The target is a DUF424 domain-containing protein.

Target sequence: MQFACKIYKGEEILLAVCDKDLLGKKLKYNNFIFEIKESFYFDKFVDENEIKSLLKEATIINLVGNNIAKLAEKLKYIQKKDIIIIEGIAHVQIYKI

Starting antibody Fv, numbered sequentially along each chain: VH: QVQLVQSGAEVKKPGASVKVSCKASGYTFTIPAISWVRQAPGQGLEWMGVIYFDGLPLYAQKLQGRVTMTTDTSTSTAYMELRSLRSDDTAVYYCARVRYPGLDVWGQGTTVTVSS VL: DIQMTQSPSSLSASVGDRVTITCRASEDIDSRLSWYQQKPGKAPKLLIYAAKELHTGVPSRFSGSGSGTDFTLTISSLQPEDFATYYCQQGYGTWTFGQGTKLEIK

Predicted structure:
Amino acid sequence: MQFACKIYKGEEILLAVCDKDLLGKKLKYNNFIFEIKESFYFDKFVDENEIKSLLKEATIINLVGNNIAKLAEKLKYIQKKDIIIIEGIAHVQIYKI
Amino acid sequence: QVQLVQSGAEVKKPGASVKVSCKASGYTFTIPAISWVRQAPGQGLEWMGVIYFDGLPLYAQKLQGRVTMTTDTSTSTAYMELRSLRSDDTAVYYCARVRYPGLDVWGQGTTVTVSS
Amino acid sequence: DIQMTQSPSSLSASVGDRVTITCRASEDIDSRLSWYQQKPGKAPKLLIYAAKELHTGVPSRFSGSGSGTDFTLTISSLQPEDFATYYCQQGYGTWTFGQGTKLEIK
């Protein structure tokens, strides 16, 4: 399983991840078109093992996709209540406490 | 370190629109997730919405259809636009940085007065 | 939207008193609750996040407790600078504030 990801380092460490097949897609949310932008989510493709390491390091996570959301939930970084569903696709943004 | 500086006071007529800016400083390469909160004179705090790092906005149900929240990452500035203004939109409008599940850094507030 | 109900709406107390303010959510919000202090003419200040976590620089006389639907802010020994309005806020989905509790000097 491969994911697109991009890491932003500053005061916080923001990890942006989406399922590989969602990159560039547009989802309708109410009257808003949410675009899964390459400029936000993509610097490199990574496998599941690398994502586990990156999730451990991150202080803020932004995830788009049912595969990455399932993995993050399995690893106990998110709960189902943290998920916003947009056209059947999971979206999560949470600060790790 | 992180500071939020808002645009100045606005006076508007009913039916007009207002766009308030919120410039973030102390961030090195992206704007933080920004929530907007308003407070009418003598009243409590009312959450208006949030814009996340990826540009996804979530709005309070009461304001859905009248509000637009955006960011410009090149200038580290968040914007809130409220349309079809009514006299009960008179309030101080705050931007605040999201430190989920709370708001840890607040702008100074922008007074918007809607009067005939 | 999740409704947040604070109790009491206002409260008179003396310096040194123990003060308790409650906040009830209309549905289970786990621990996604924050408390704010606001003085007249000023922006609110974060006191407590995640129901019980003290924000940086907040005096230890402030504490938060609760989970699910019922939450409490406690000031163990009231100081003159603590007279203000206090708000709770739920952090699930679309956020909402309680109506506020005004704490006045007796």

Every structure here is a model, and every verdict on binding is a prediction drawn from it, not a measurement.

The heavy Y52Q variant's affinity is estimated to be far below that of the starting design, our first template. In CDR-H2, the tyrosine lies against target I84, H91 and Q93. Glutamine gives up I84 and H91, touches L14 and hydrogen-bonds to N62 and Y95, while the whole pose shifts. The new bonds apparently cannot replace the ring.

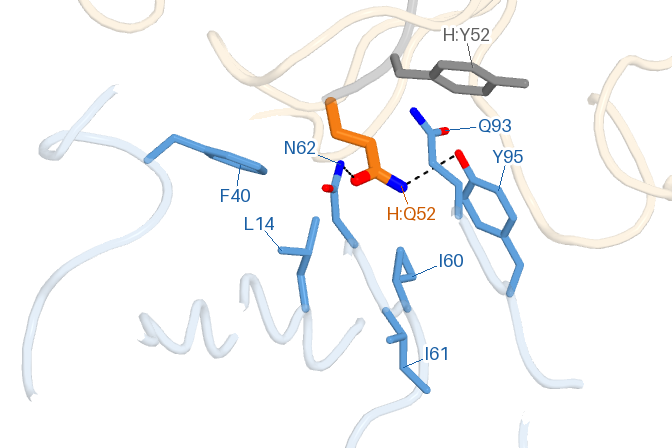
Heavy Y52Q near target L14, N62, Q93 and Y95, with the old side chain gray, the new one orange and target residues blue. In every panel, a dashed line is a polar contact in that particular model; the text follows the consensus of the predictions, so the two can differ.

Heavy F29S/L56Y is predicted to loosen the binder's hold greatly. In CDR-H1, serine trades phenylalanine's packing against target Y8, K9 and G10 for a hydrogen bond to the K9 backbone. In CDR-H2, tyrosine gains target Y29 but loses leucine's contacts with F32 and H91. Either mutation could be responsible.

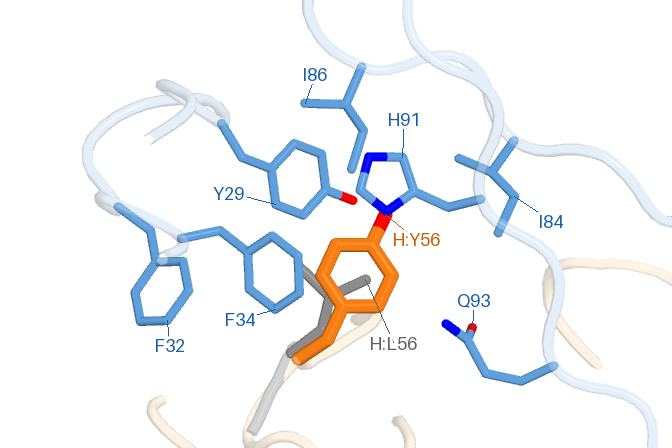
Heavy L56Y among target Y29, F32, F34, I86 and H91.

Against the template, light R32E loses on predicted affinity. This CDR-L1 arginine forms a salt bridge with target D82, and glutamate pairs with K81 instead. Salt bridges need not be interchangeable: the new one may cost more by bringing negative charge near D82.

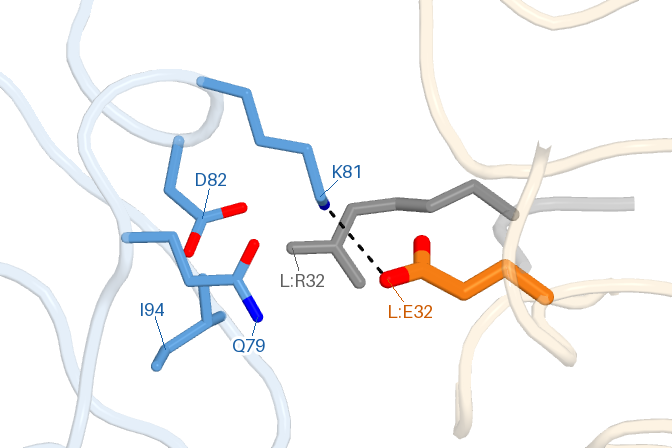
Light R32E beside target K81 and D82.

Introduced into CDR-H1, heavy A33D improves modeled binding and gives us a new template. Alanine only grazes target Q93 and Y95, whereas aspartate hydrogen-bonds to both and rests against Y95. Reaching these polar partners seems to outweigh the target contacts lost by heavy F53 and Y100.

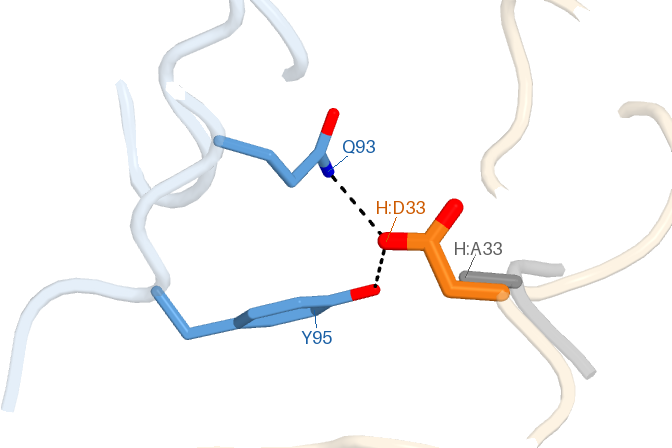
Heavy A33D with target Q93 and Y95.

With heavy L56N and light D28Y, affinity will probably fall sharply. In the template, the leucine nestles among target Y29, F32, F34, I86 and H91, while light D28, in CDR-L1, has no lasting contact. The variant cannot be placed reliably, so its contacts are unknown. Asparagine plausibly suits this largely hydrophobic patch poorly, but the mutations cannot be separated.

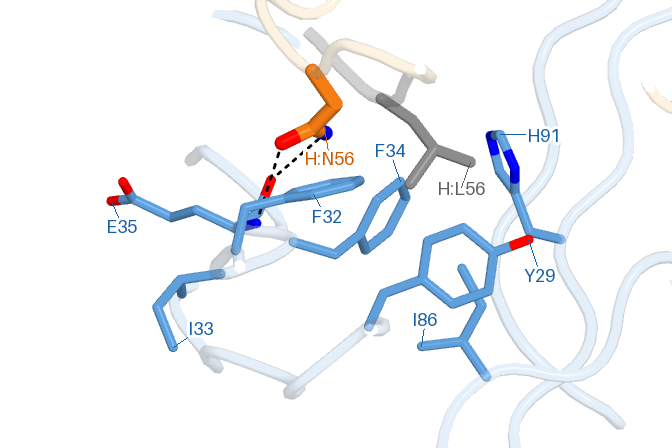
Heavy L56N with target Y29, F32, F34, I86 and H91.

For heavy G55E/L56Y, estimated affinity is much lower than the template's. The glycine merely brushes target F32, and glutamate adds a salt bridge to K37. Tyrosine gains target I84 but again loses F32. Its bulk may fit badly, or the loop may need glycine's flexibility; the pair does not tell us which.

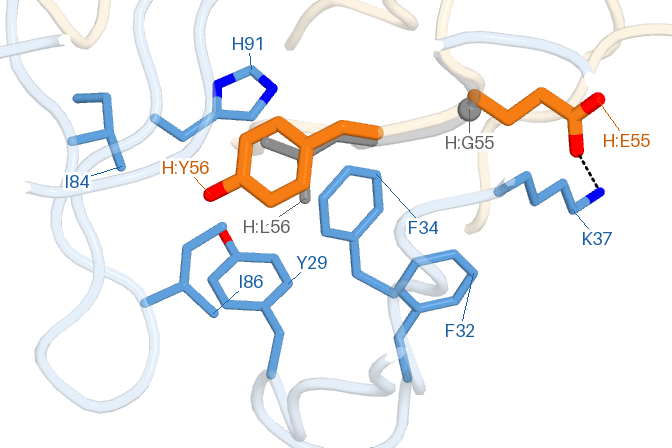
Heavy G55E/L56Y near target F32, F34, K37 and I84.

Heavy Y52D should leave the binder with a much looser hold. The template's tyrosine touches target H91 and Q93, but aspartate keeps only Q93. As with glutamine, a smaller polar side chain loses H91, suggesting that the ring's broad surface matters.

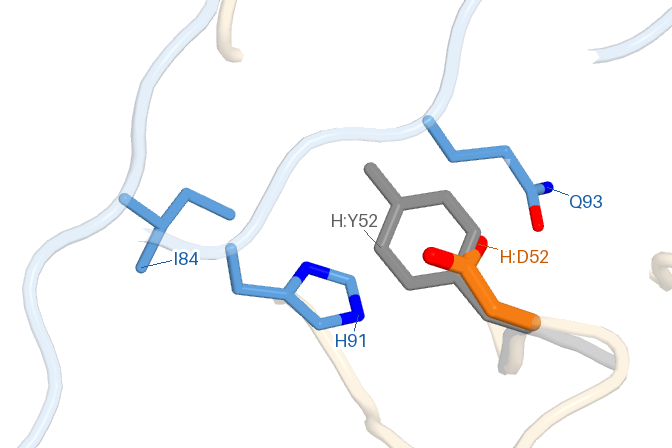
Heavy Y52D near target I84, H91 and Q93.

Heavy D54L loses heavily to the template on computed affinity. This CDR-H2 aspartate sits against target F34 and F40 and hydrogen-bonds to Y41, N62 and H91. Leucine touches F40 and Y41, but its side chain cannot hydrogen-bond. Despite its aromatic lining, the site appears to need a polar partner.

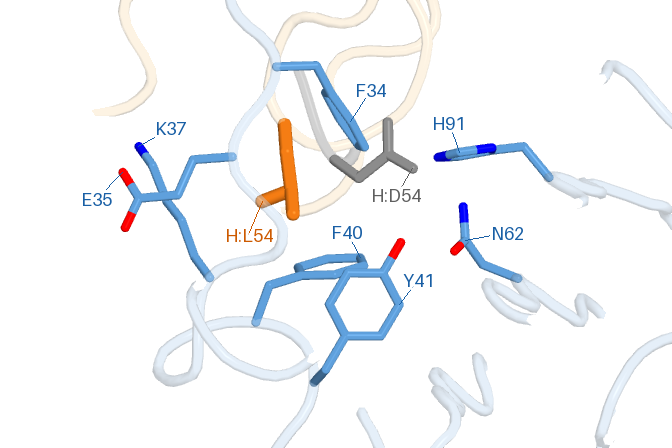
Heavy D54L among target F34, F40, Y41, N62 and H91.

In CDR-H3, heavy Y100K is a neutral change for predicted binding, and we keep the template. Tyrosine makes only glancing contact with target Y95, and lysine likewise skims Y95 and K96. There seems to be little packing to lose.

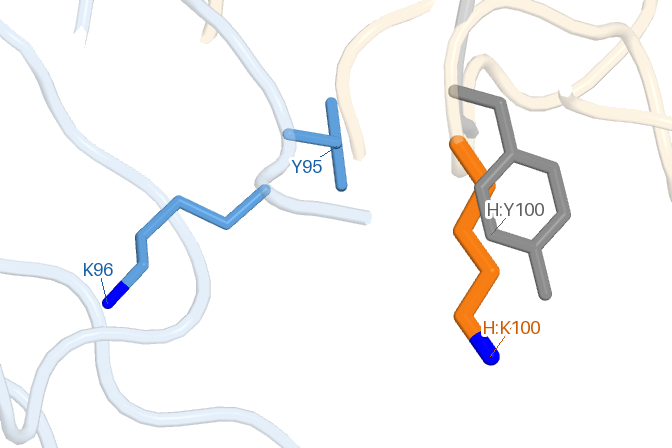
Heavy Y100K beside target Y95 and K96.

With heavy P101N and light E53Q, affinity will probably rise, and both are carried forward. The CDR-H3 proline has no persistent contact, while asparagine settles against target Y95. Light position 53, in CDR-L2, makes no lasting contact either way. The Y95 contact is the visible gain, but removing a negative charge could also help, so neither mutation earns sole credit.

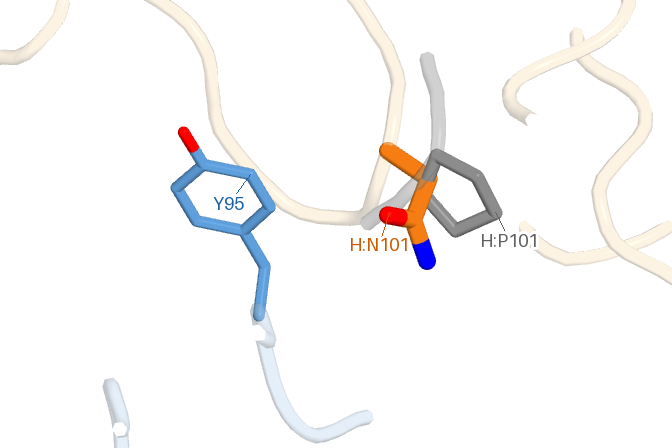
Heavy P101N next to target Y95.

The variant combining heavy D54W and light D30Y has an estimated affinity far below the new template's. Tryptophan touches target F34, N62 and H91 but loses the aspartate's hydrogen bonds. In CDR-L1, tyrosine turns a faint contact with target Q79 into packing. Given the leucine result, the missing hydrogen bonds are the likelier problem.

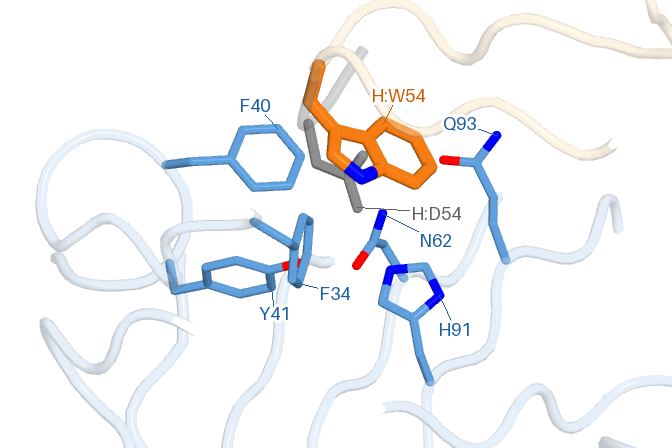
Heavy D54W among target F34, Y41, N62 and H91.

The expected effect of heavy Y100E is a much looser hold. In this template the tyrosine leans on target I97; glutamate loses that contact and sits close to target E12. Since lysine was tolerated earlier, repulsion between like charges is a better explanation than the missing ring.

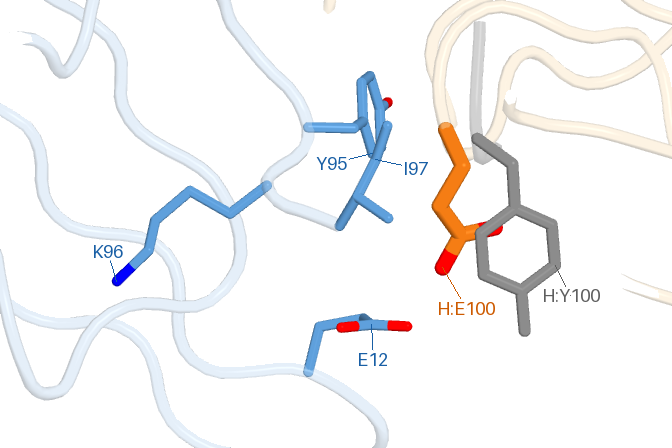
Heavy Y100E near target E12, Y95 and I97.

Heavy D54E with light Y92H trails the template badly on predicted affinity. Glutamate keeps target F40 and forms a salt bridge with K37, but abandons the hydrogen bonds to Y41, N62 and H91. In CDR-L3, histidine retains tyrosine's contact with target K81 and adds a hydrogen bond to D82. The pairing clouds the cause, but aspartate's length appears to matter as well as its charge.

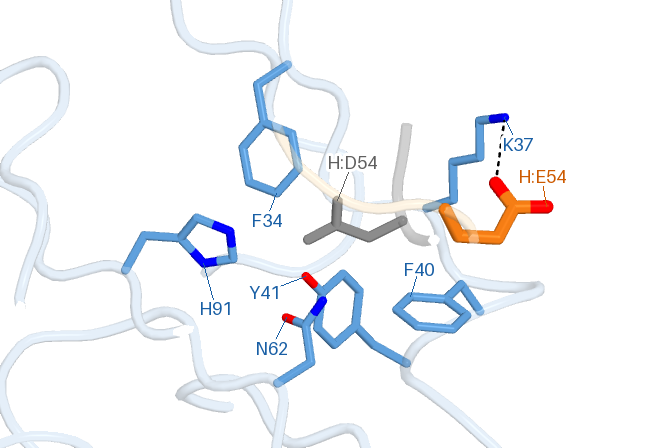
Heavy D54E near target K37, F40, Y41, N62 and H91.

Heavy F53M, in CDR-H2, improves modeled binding and becomes the template. Phenylalanine touches target Y8, L14 and F40. Methionine keeps only L14 and F40, while neighboring heavy D54 gains packing against Y41. A flexible hydrophobic side chain may let the loop seat better, though the contacts alone do not explain the gain.

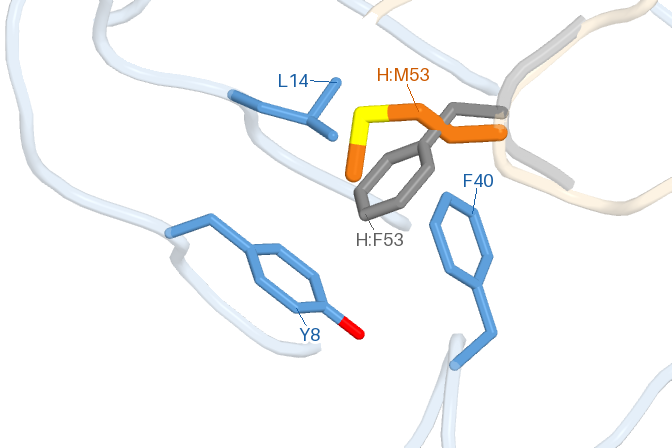
Heavy F53M with target Y8, L14 and F40.

With heavy Y52F, affinity will probably stay about level, so the template keeps its tyrosine. Both rings lie against target H91 and Q93. Together with the glutamine and aspartate variants, this suggests that the ring matters and its hydroxyl is dispensable.

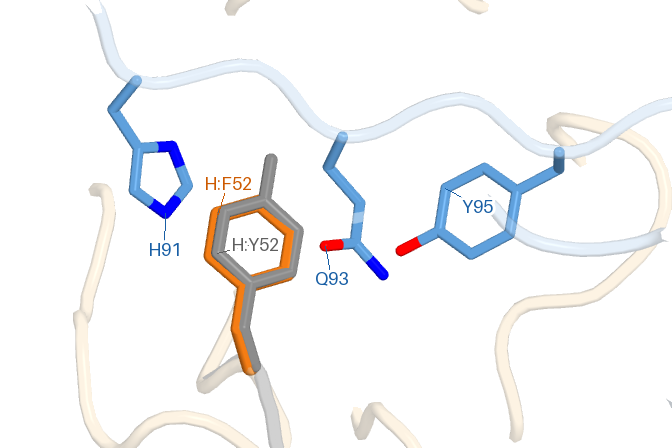
Heavy Y52F beside target H91, Q93 and Y95.

The best design carries heavy A33D/F53M/P101N and light E53Q. Its interface is modeled with confidence, and it is predicted to bind far better than the starting design.

Final sequence: VH: QVQLVQSGAEVKKPGASVKVSCKASGYTFTIPDISWVRQAPGQGLEWMGVIYMDGLPLYAQKLQGRVTMTTDTSTSTAYMELRSLRSDDTAVYYCARVRYNGLDVWGQGTTVTVSS VL: DIQMTQSPSSLSASVGDRVTITCRASEDIDSRLSWYQQKPGKAPKLLIYAAKQLHTGVPSRFSGSGSGTDFTLTISSLQPEDFATYYCQQGYGTWTFGQGTKLEIK

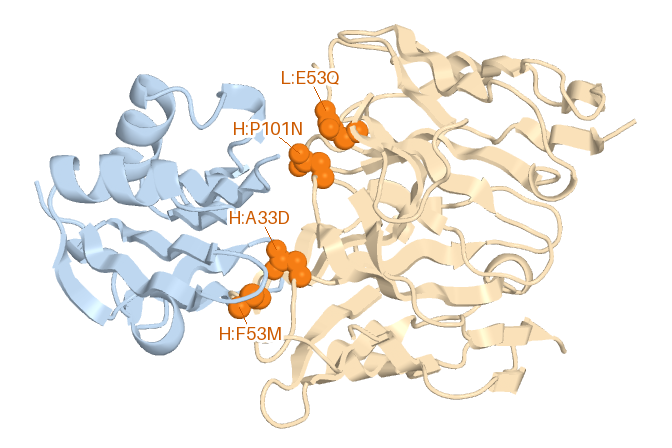
The final complex, with the target pale blue, the binder pale orange and side chains that differ from the start as orange spheres.

The predictions favor a binder anchored by CDR-H2: an aromatic ring at heavy 52 against target H91 and Q93, methionine at heavy 53 against L14 and F40, and aspartate at heavy 54 bonding to Y41, N62 and H91. They also support keeping heavy G55, leucine at heavy 56 for the patch around target F32, and phenylalanine at heavy 29 beside target Y8 and K9, although these were only changed in pairs.

Around target Q93 and Y95, short polar side chains are favored: aspartate at heavy 33 and possibly asparagine at heavy 101, which hydrogen-bonds to the Y95 backbone in the final model. Positive charge suits the acidic spots, with light R32 pairing with target D82 and the untested heavy R97 and R99 with E11 and E12. The predictions argue against acids at light 32 or heavy 100, small polar residues at heavy 52, and trading the hydrogen bonds of heavy D54 for bulk or a salt bridge.